Designing a minibinder against a CopG family regulator

The target is a CopG family transcriptional regulator from Chloroflexota, possibly a single domain of it.

Target sequence: MTTATETLTIRLPAAAAHRLRRIAEIVHRPVDEIIAETLRAGLPPLLEDVPVAFRADLALLEPMPSAELQQHLRAKMNSAQVARYDALLAANSAGMLDEAGQKELAVLRAEADRLMFRKAYAALLLKWRGERIPTLAELETEK

Starting binder: RRRRRRRRRFSREEEEALAEAYMRYHGRDEPDEEAVRLAFFLVSFIFQLFGDDYGPDDIDSDEDLEALFEEIMEFLR

Predicted complex (target, then binder):
Amino acid sequence: MTTATETLTIRLPAAAAHRLRRIAEIVHRPVDEIIAETLRAGLPPLLEDVPVAFRADLALLEPMPSAELQQHLRAKMNSAQVARYDALLAANSAGMLDEAGQKELAVLRAEADRLMFRKAYAALLLKWRGERIPTLAELETEK
Amino acid sequence: RRRRRRRRRFSREEEEALAEAYMRYHGRDEPDEEAVRLAFFLVSFIFQLFGDDYGPDDIDSDEDLEALFEEIMEFLR
Repeated sequence: MTTATETLTIRLPAAAAHRLRRIAEIVHRPVDEIIAETLRAGLPPLLEDVPVAFRADLALLEPMPSAELQQHLRAKMNSAQVARYDALLAANSAGMLDEAGQKELAVLRAEADRLMFRKAYAALLLKWRGERIPTLAELETEK
Repeated sequence: RRRRRRRRRFSREEEEALAEAYMRYHGRDEPDEEAVRLAFFLVSFIFQLFGDDYGPDDIDSDEDLEALFEEIMEFLR
């Protein structure tokens, strides 16, 4: 029987440690469960939570310097791809897409998802490094 | 008195609404397991990235949530 667990040793302010112990006593739950639940609710998903098809692609961003991550955060589909994707989406909504069109839509959809995941993960890595990321308003102005 | 700033974690119902908006945005009629995971991951990232951009009253309905999602997808794309 093998269970994959790890022990982390951390230092907490005395007040925080006291609060955790008091809560654990009140709710009848171990402190480690309370900490794990709190971290899950407060942290973004890890790469291991991402569908497997995208993990290798996103992992490539992890060693990148912050300047390179900033470039990935700002990457966009070119206008021809956007126009084609939007046309295929409109045709699909109208029930006018044949099998070849459905295959093309699936390809562009996957590429759009991949781009969006890269942008989001690049921004997440920057945030975790303690760096400022652009707001939605700032990204809109850059268009 | 001023309201405290709300944490930007979606409820289960809000996550389901966003997953449905994601499916509609991508022209999918029924979610599969991968599409649902994609939607939840993107929603989680969106709130980690942009949660400070709106207050507790900006998201009052599923329509508000869908409109916000579509706006973010347009800029991320």

All structures and outcomes here are computed, so the rankings reflect predictions and not measured affinities.

Problem: The starting binder is our reference. What happens when two of its loop residues receive the replacements R7D and R28K?

Solution: The design ranks about the same, and neither replacement is kept. One reverses a charge and the other preserves it, but the binder cannot be placed reliably on the target before or after, so there are no contacts to compare.

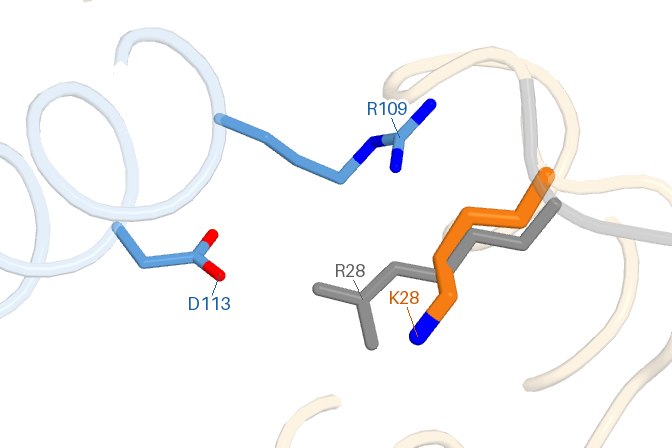
R28K near target R109 and D113, with the old side chain in gray, the new one in orange and target residues in blue. The close-ups each come from a single predicted structure, whose polar contacts are dashed; the description keeps to bonds found in a majority of the models.

Problem: How does L38I, in the binder's second helix, compare with the reference?

Solution: It ranks far higher and becomes the new reference. With leucine, the binding position is uncertain; with isoleucine, the binder settles on the target, and I38 rests against target F54 and F117. The two side chains are equally large, but isoleucine branches closer to the backbone, a shape that may fit these aromatic rings better.

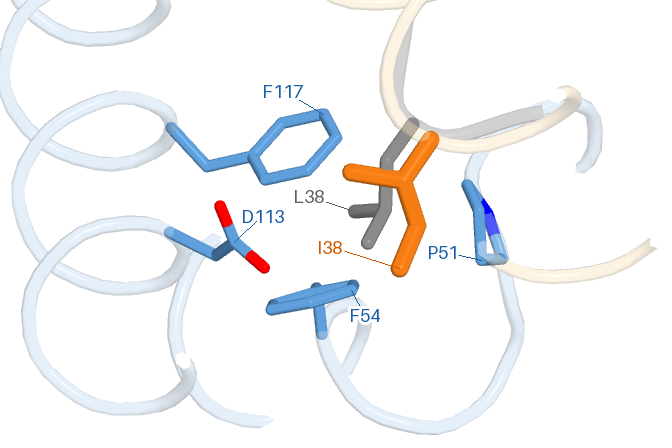
L38I with target P51, F54, D113 and F117.

Problem: What is the effect of R7Y, in the loop at the binder's start?

Solution: It is predicted to impair binding and is dropped. Neither arginine nor tyrosine keeps a steady contact with the target. Elsewhere, binder H26 gains a hydrogen bond to target D113, while binder Q48 loses its bonds to the backbone of target A41 and L43. The contacts do not explain how position 7 causes this.

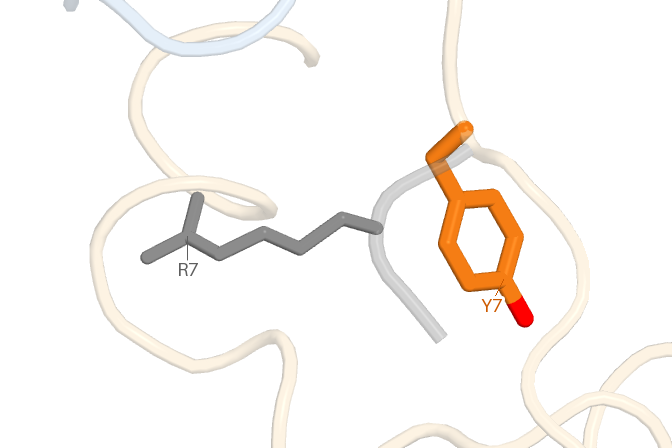
R7Y, with the old binder overlaid on the new pose and no target residue close enough to draw.

Problem: How does the binder fare with Q48F in its second helix?

Solution: It ranks worse, so glutamine stays. The Q48 side chain hydrogen-bonds to the backbone of target A41 and L43 and lies against target P44 and L124. Phenylalanine keeps that packing and a backbone bond to target K127, and adds target W128, but its ring cannot form the side-chain bonds. It may be a poor match for a spot bordered by polar backbone groups.

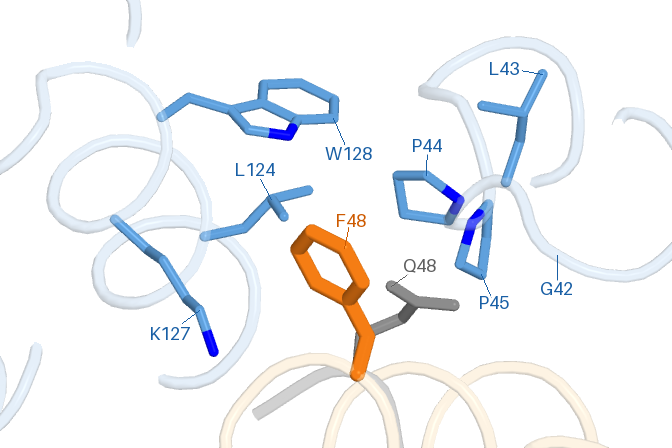
Q48F with target G42, L43, P44, P45, L124, K127 and W128.

Problem: What follows from combining S44V and F50Q, both in the second helix?

Solution: The pair is predicted to be harmful and is discarded. Valine sits more fully against target P45 than serine does. However, F50 packs against target T135 and L136, whereas glutamine only grazes L136. The binder also shifts, separating its I38 from target F54 and its F41 from target P51. Losing the hydrophobic ring is a plausible cause, though the replacements are not tested separately.

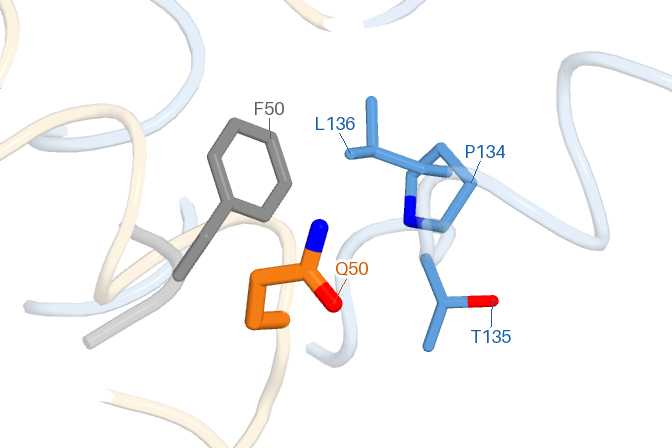
F50Q with target P134, T135 and L136.

Problem: Where does a design with L49F in the second helix and L76V in the third rank?

Solution: Lower than the reference, which stands. L49 nestles among target A120, A123, L124 and I133, while phenylalanine reaches only target L124 and K127, and neighboring binder Q48 loses two hydrogen bonds. Position 76 contacts target M116 either way. The ring may be too bulky for the hollow at 49, but the shorter valine at 76 could also contribute.

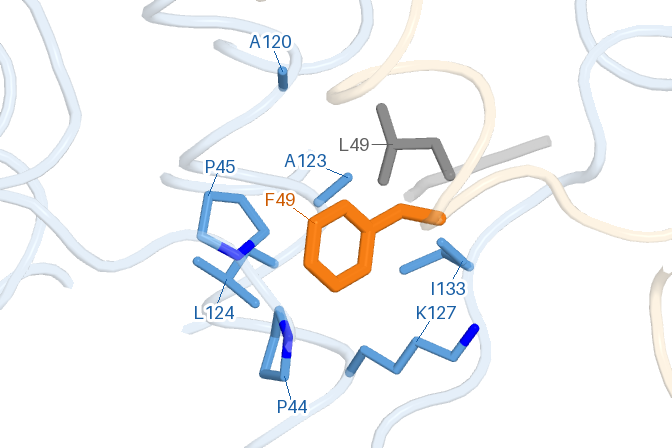
L49F with target P44, P45, A120, A123, L124, K127 and I133.

Problem: What do R9H, in the opening loop, and I38Y, in the second helix, do together?

Solution: They are predicted to impair binding severely, and both are rejected. R9H removes a positive charge from beside target R40, which might seem useful, but the binder no longer has a dependable position at all. Tyrosine may be too large for the place I38 fills against target F54 and F117, although the pairing leaves the cause uncertain.

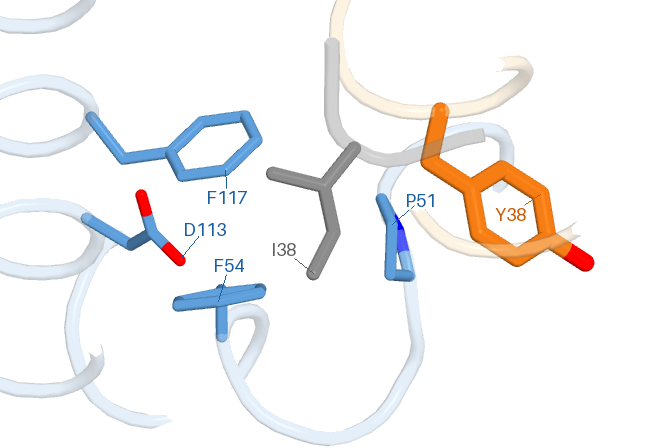
I38Y overlaid on the earlier design's pose, with target P51, F54, D113 and F117.

Problem: How does Y25R, in the binder's first helix, affect the ranking?

Solution: The design ranks lower and is set aside. Tyrosine brushes target D86 and L89; arginine brushes only L89 and forms no salt bridge with the aspartate. Binder H26, F41 and F45 lose packing against target R109, P51 and F117, respectively. Tyrosine may therefore help position the binder despite its light contact.

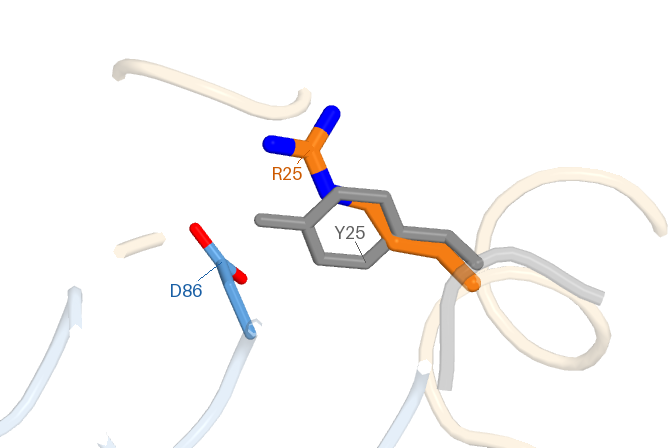
Y25R with target D86.

Problem: What does R37I do in the second helix?

Solution: It is predicted to be harmful, so arginine remains. Both side chains lie against target P51, and the more hydrophobic isoleucine finds no additional partner. Binder H26 loses contact with target R109, and binder Q48 loses its bonds to the backbone of target A41 and L43. The local contacts give no clear reason.

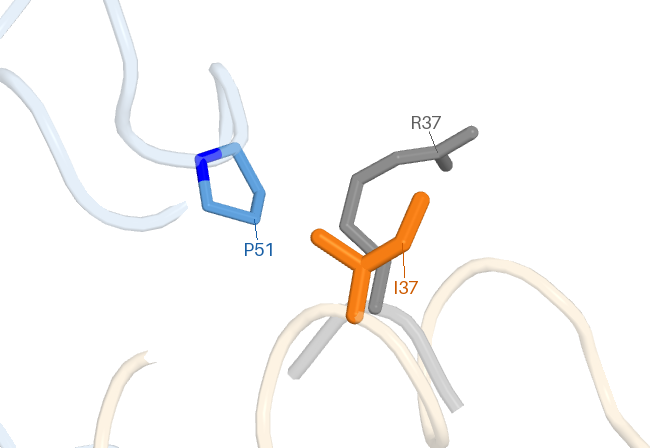
R37I with target P51.

Problem: What results from L49V in the second helix together with E74S in the third?

Solution: The design ranks better and takes over as the reference. Valine retains target A123 and L124, gives up A120 and I133, and gains a backbone hydrogen bond to target K127. Serine trades glutamate's salt bridge with target K143 for a hydrogen bond to target E140 and a backbone bond to target K76. Binder D52 now pairs with target K127, and binder L76 bonds backbone to backbone with target M77. Smaller side chains may allow a closer approach, but neither replacement can be credited alone.

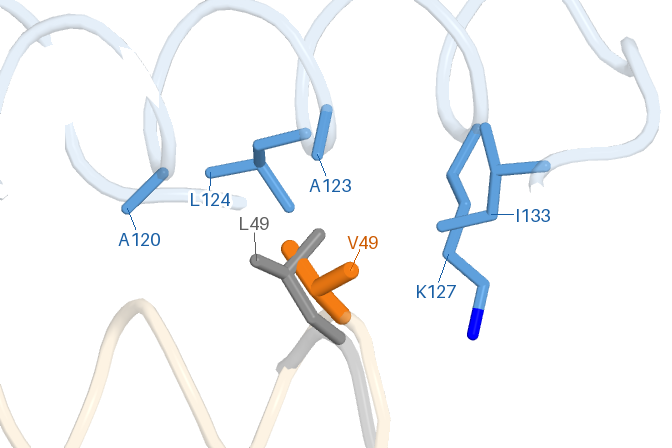
L49V with target A120, A123, L124, K127 and I133.

Problem: How does the first-helix replacement Y25R fare on this new reference?

Solution: It ranks worse and is not adopted. Both residues merely skim target L89. Binder R28 gains a salt bridge with target D113, and binder Y22 and H26 reach target M116. Meanwhile binder F75 leaves M116, and binder S74 and L76 lose their backbone bonds to target K76 and M77. Gains around the first helix seem to come at the expense of the third.

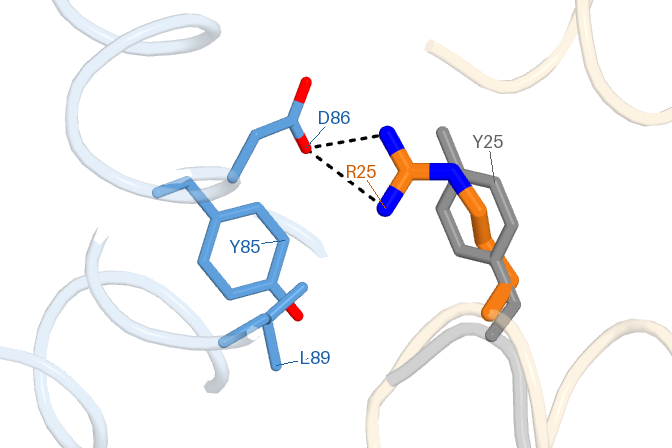
Y25R with target Y85, D86 and L89.

Problem: What is the effect of adding a hydroxyl group through F75Y, in the third helix?

Solution: Predicted binding is greatly impaired, and phenylalanine stays. F75 is surrounded by target L73, M116, K119, A120, L136 and L139. Tyrosine gains target T135 and a hydrogen bond to the backbone of target P134, but loses packing with M116, K119 and A120. Binder F50 also parts from target L136 and L139. The hydroxyl probably forces the ring to sit differently in this largely nonpolar pocket.

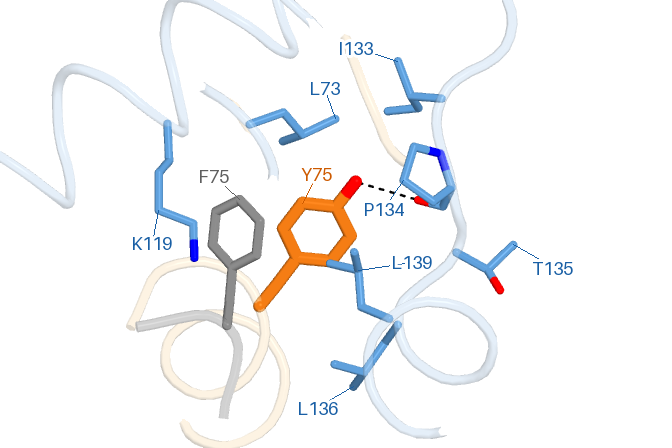
F75Y with target L73, K119, I133, P134, T135, L136 and L139.

Problem: How do R37Q and F45M, both in the second helix, compare with the reference?

Solution: Together they are predicted to improve binding, and this design becomes the reference. Glutamine gives up arginine's contact with target P51. Methionine keeps phenylalanine's contacts with target F117, A120 and Y121 and exchanges target P45 for L124. Binder Y22 and H26 gain target M116, although binder F75 loses it and binder L76 leaves target M77. Flexible methionine may follow this hydrophobic surface better than a rigid ring, but its contribution is not isolated.

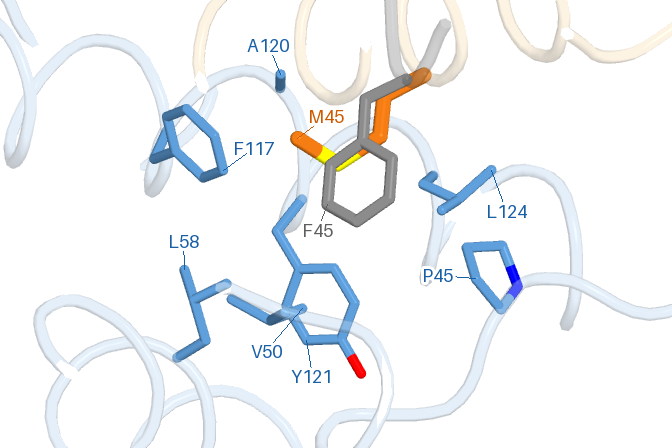
F45M with target P45, V50, L58, F117, A120, Y121 and L124.

Problem: What happens when Y25R in the first helix accompanies D57E in a loop?

Solution: The design ranks lower, leaving the reference unchanged. Position 57 has no lasting target contact with either acid. Y25 lightly touches target Y85, L89 and M116, and arginine retains only L89. Binder R28 gains a salt bridge to target D113, but binder H26, M73 and S74 each lose a contact. Since Y25R also ranks lower on its own, it is the likelier cause.

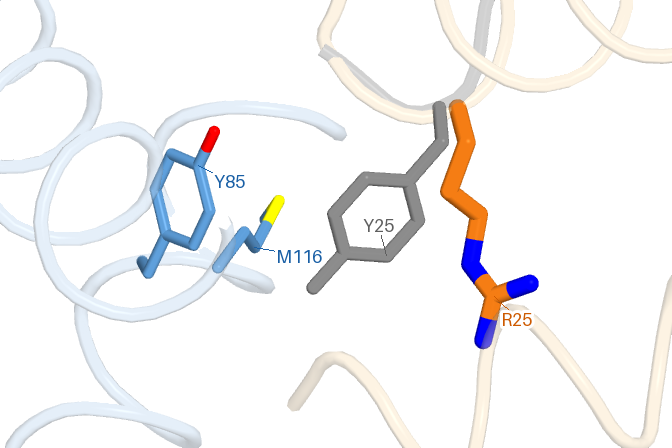
Y25R with target Y85 and M116.

Problem: Where do I38F in the second helix and I72L in the third place the design?

Solution: It ranks far worse, and both isoleucines stay. I38 packs against target P51, F54 and F117; phenylalanine keeps F117 but trades the other two for charged target D113. Position 72 only grazes target L136 either way. As with tyrosine at 38, an oversized ring is the suspected cause, though neither ring is tested alone.

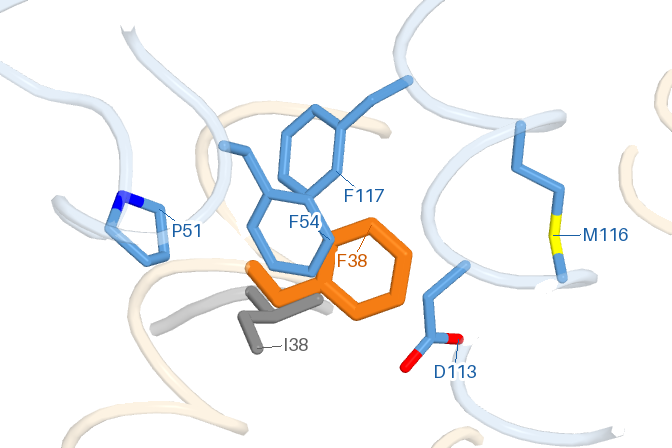
I38F with target P51, F54, D113, M116 and F117.

Problem: What comes of V49E in the second helix and F75P in the third?

Solution: The combination is predicted to be very harmful and is not kept. Glutamate holds on to target L124 and the backbone bond to target K127, but loses valine's contacts with target A123 and I133. Proline abandons the pocket formed by target L73, K119, L136 and L139, and just brushes target K76 and E140. A charge on a hydrophobic patch, an emptied pocket and proline's tendency to disrupt helices could all contribute.

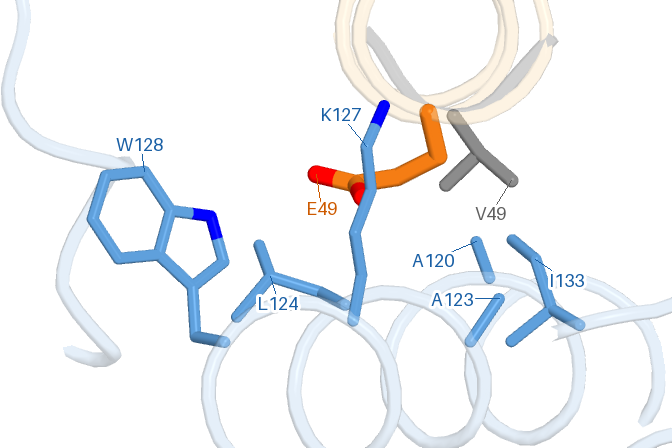
V49E with target A120, A123, L124, K127, W128 and I133.

Problem: In the current reference, how does the second-helix replacement Q48F fare?

Solution: It ranks lower, and glutamine is retained. Here Q48 only packs against target L124, so its earlier hydrogen bonds cannot account for the result. Phenylalanine adds target L43, P44 and P45 and a backbone bond to target K127, yet binder Y22 and H26 lose target M116, and binder M45 loses target Y121. The ring may gain local contacts while unsettling the wider fit.

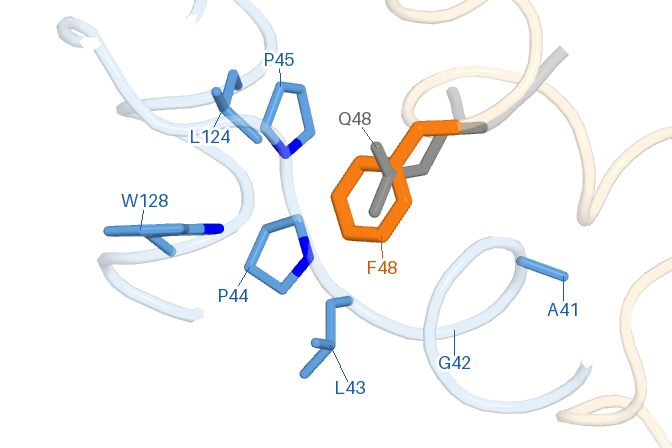
Q48F with target A41, G42, L43, P44, P45, L124 and W128.

The best design carries L38I, L49V, E74S, R37Q and F45M. It ranks far higher than the start, and its interface is predicted with confidence.

Final binder: RRRRRRRRRFSREEEEALAEAYMRYHGRDEPDEEAVQIAFFLVSMIFQVFGDDYGPDDIDSDEDLEALFEEIMSFLR

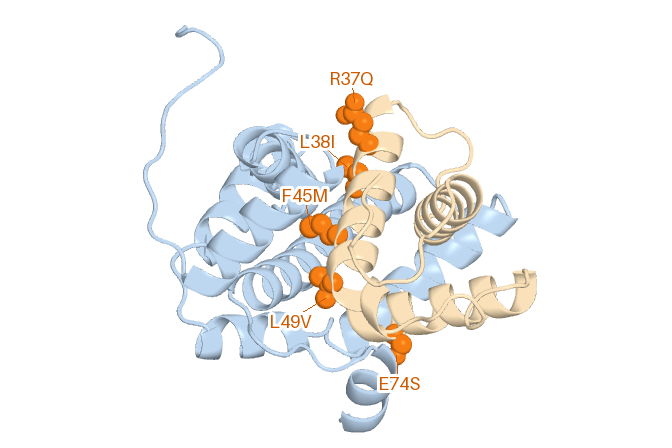
The final complex, with the target in pale blue, the binder in pale orange and side chains that differ from the start as orange spheres.

For this target, the predictions favor a hydrophobic face on the binder's second helix, with carefully sized side chains. Isoleucine at binder position 38, against target P51, F54 and F117, has the clearest support. Binder F41, L42 and M45 also cover target F117, while V49 meets target A123, L124 and I133. Phenylalanines at binder positions 50 and 75 pack around target L136 and L139. M45 and V49, like Q37 and S74, are supported only as members of pairs.

Polar contacts border this core in the model: binder Y22 with target D113, H26 with target Y85, D52 with target K127, and R77 with target D86. The predictions also favor keeping tyrosine at binder position 25 and glutamine at 48. They argue against R7Y, Y25R, R37I, Q48F and especially F75Y. With less certainty, because these come in pairs, they discourage aromatic rings at 38 and 49, a charge at 49, glutamine at 50 and proline at 75.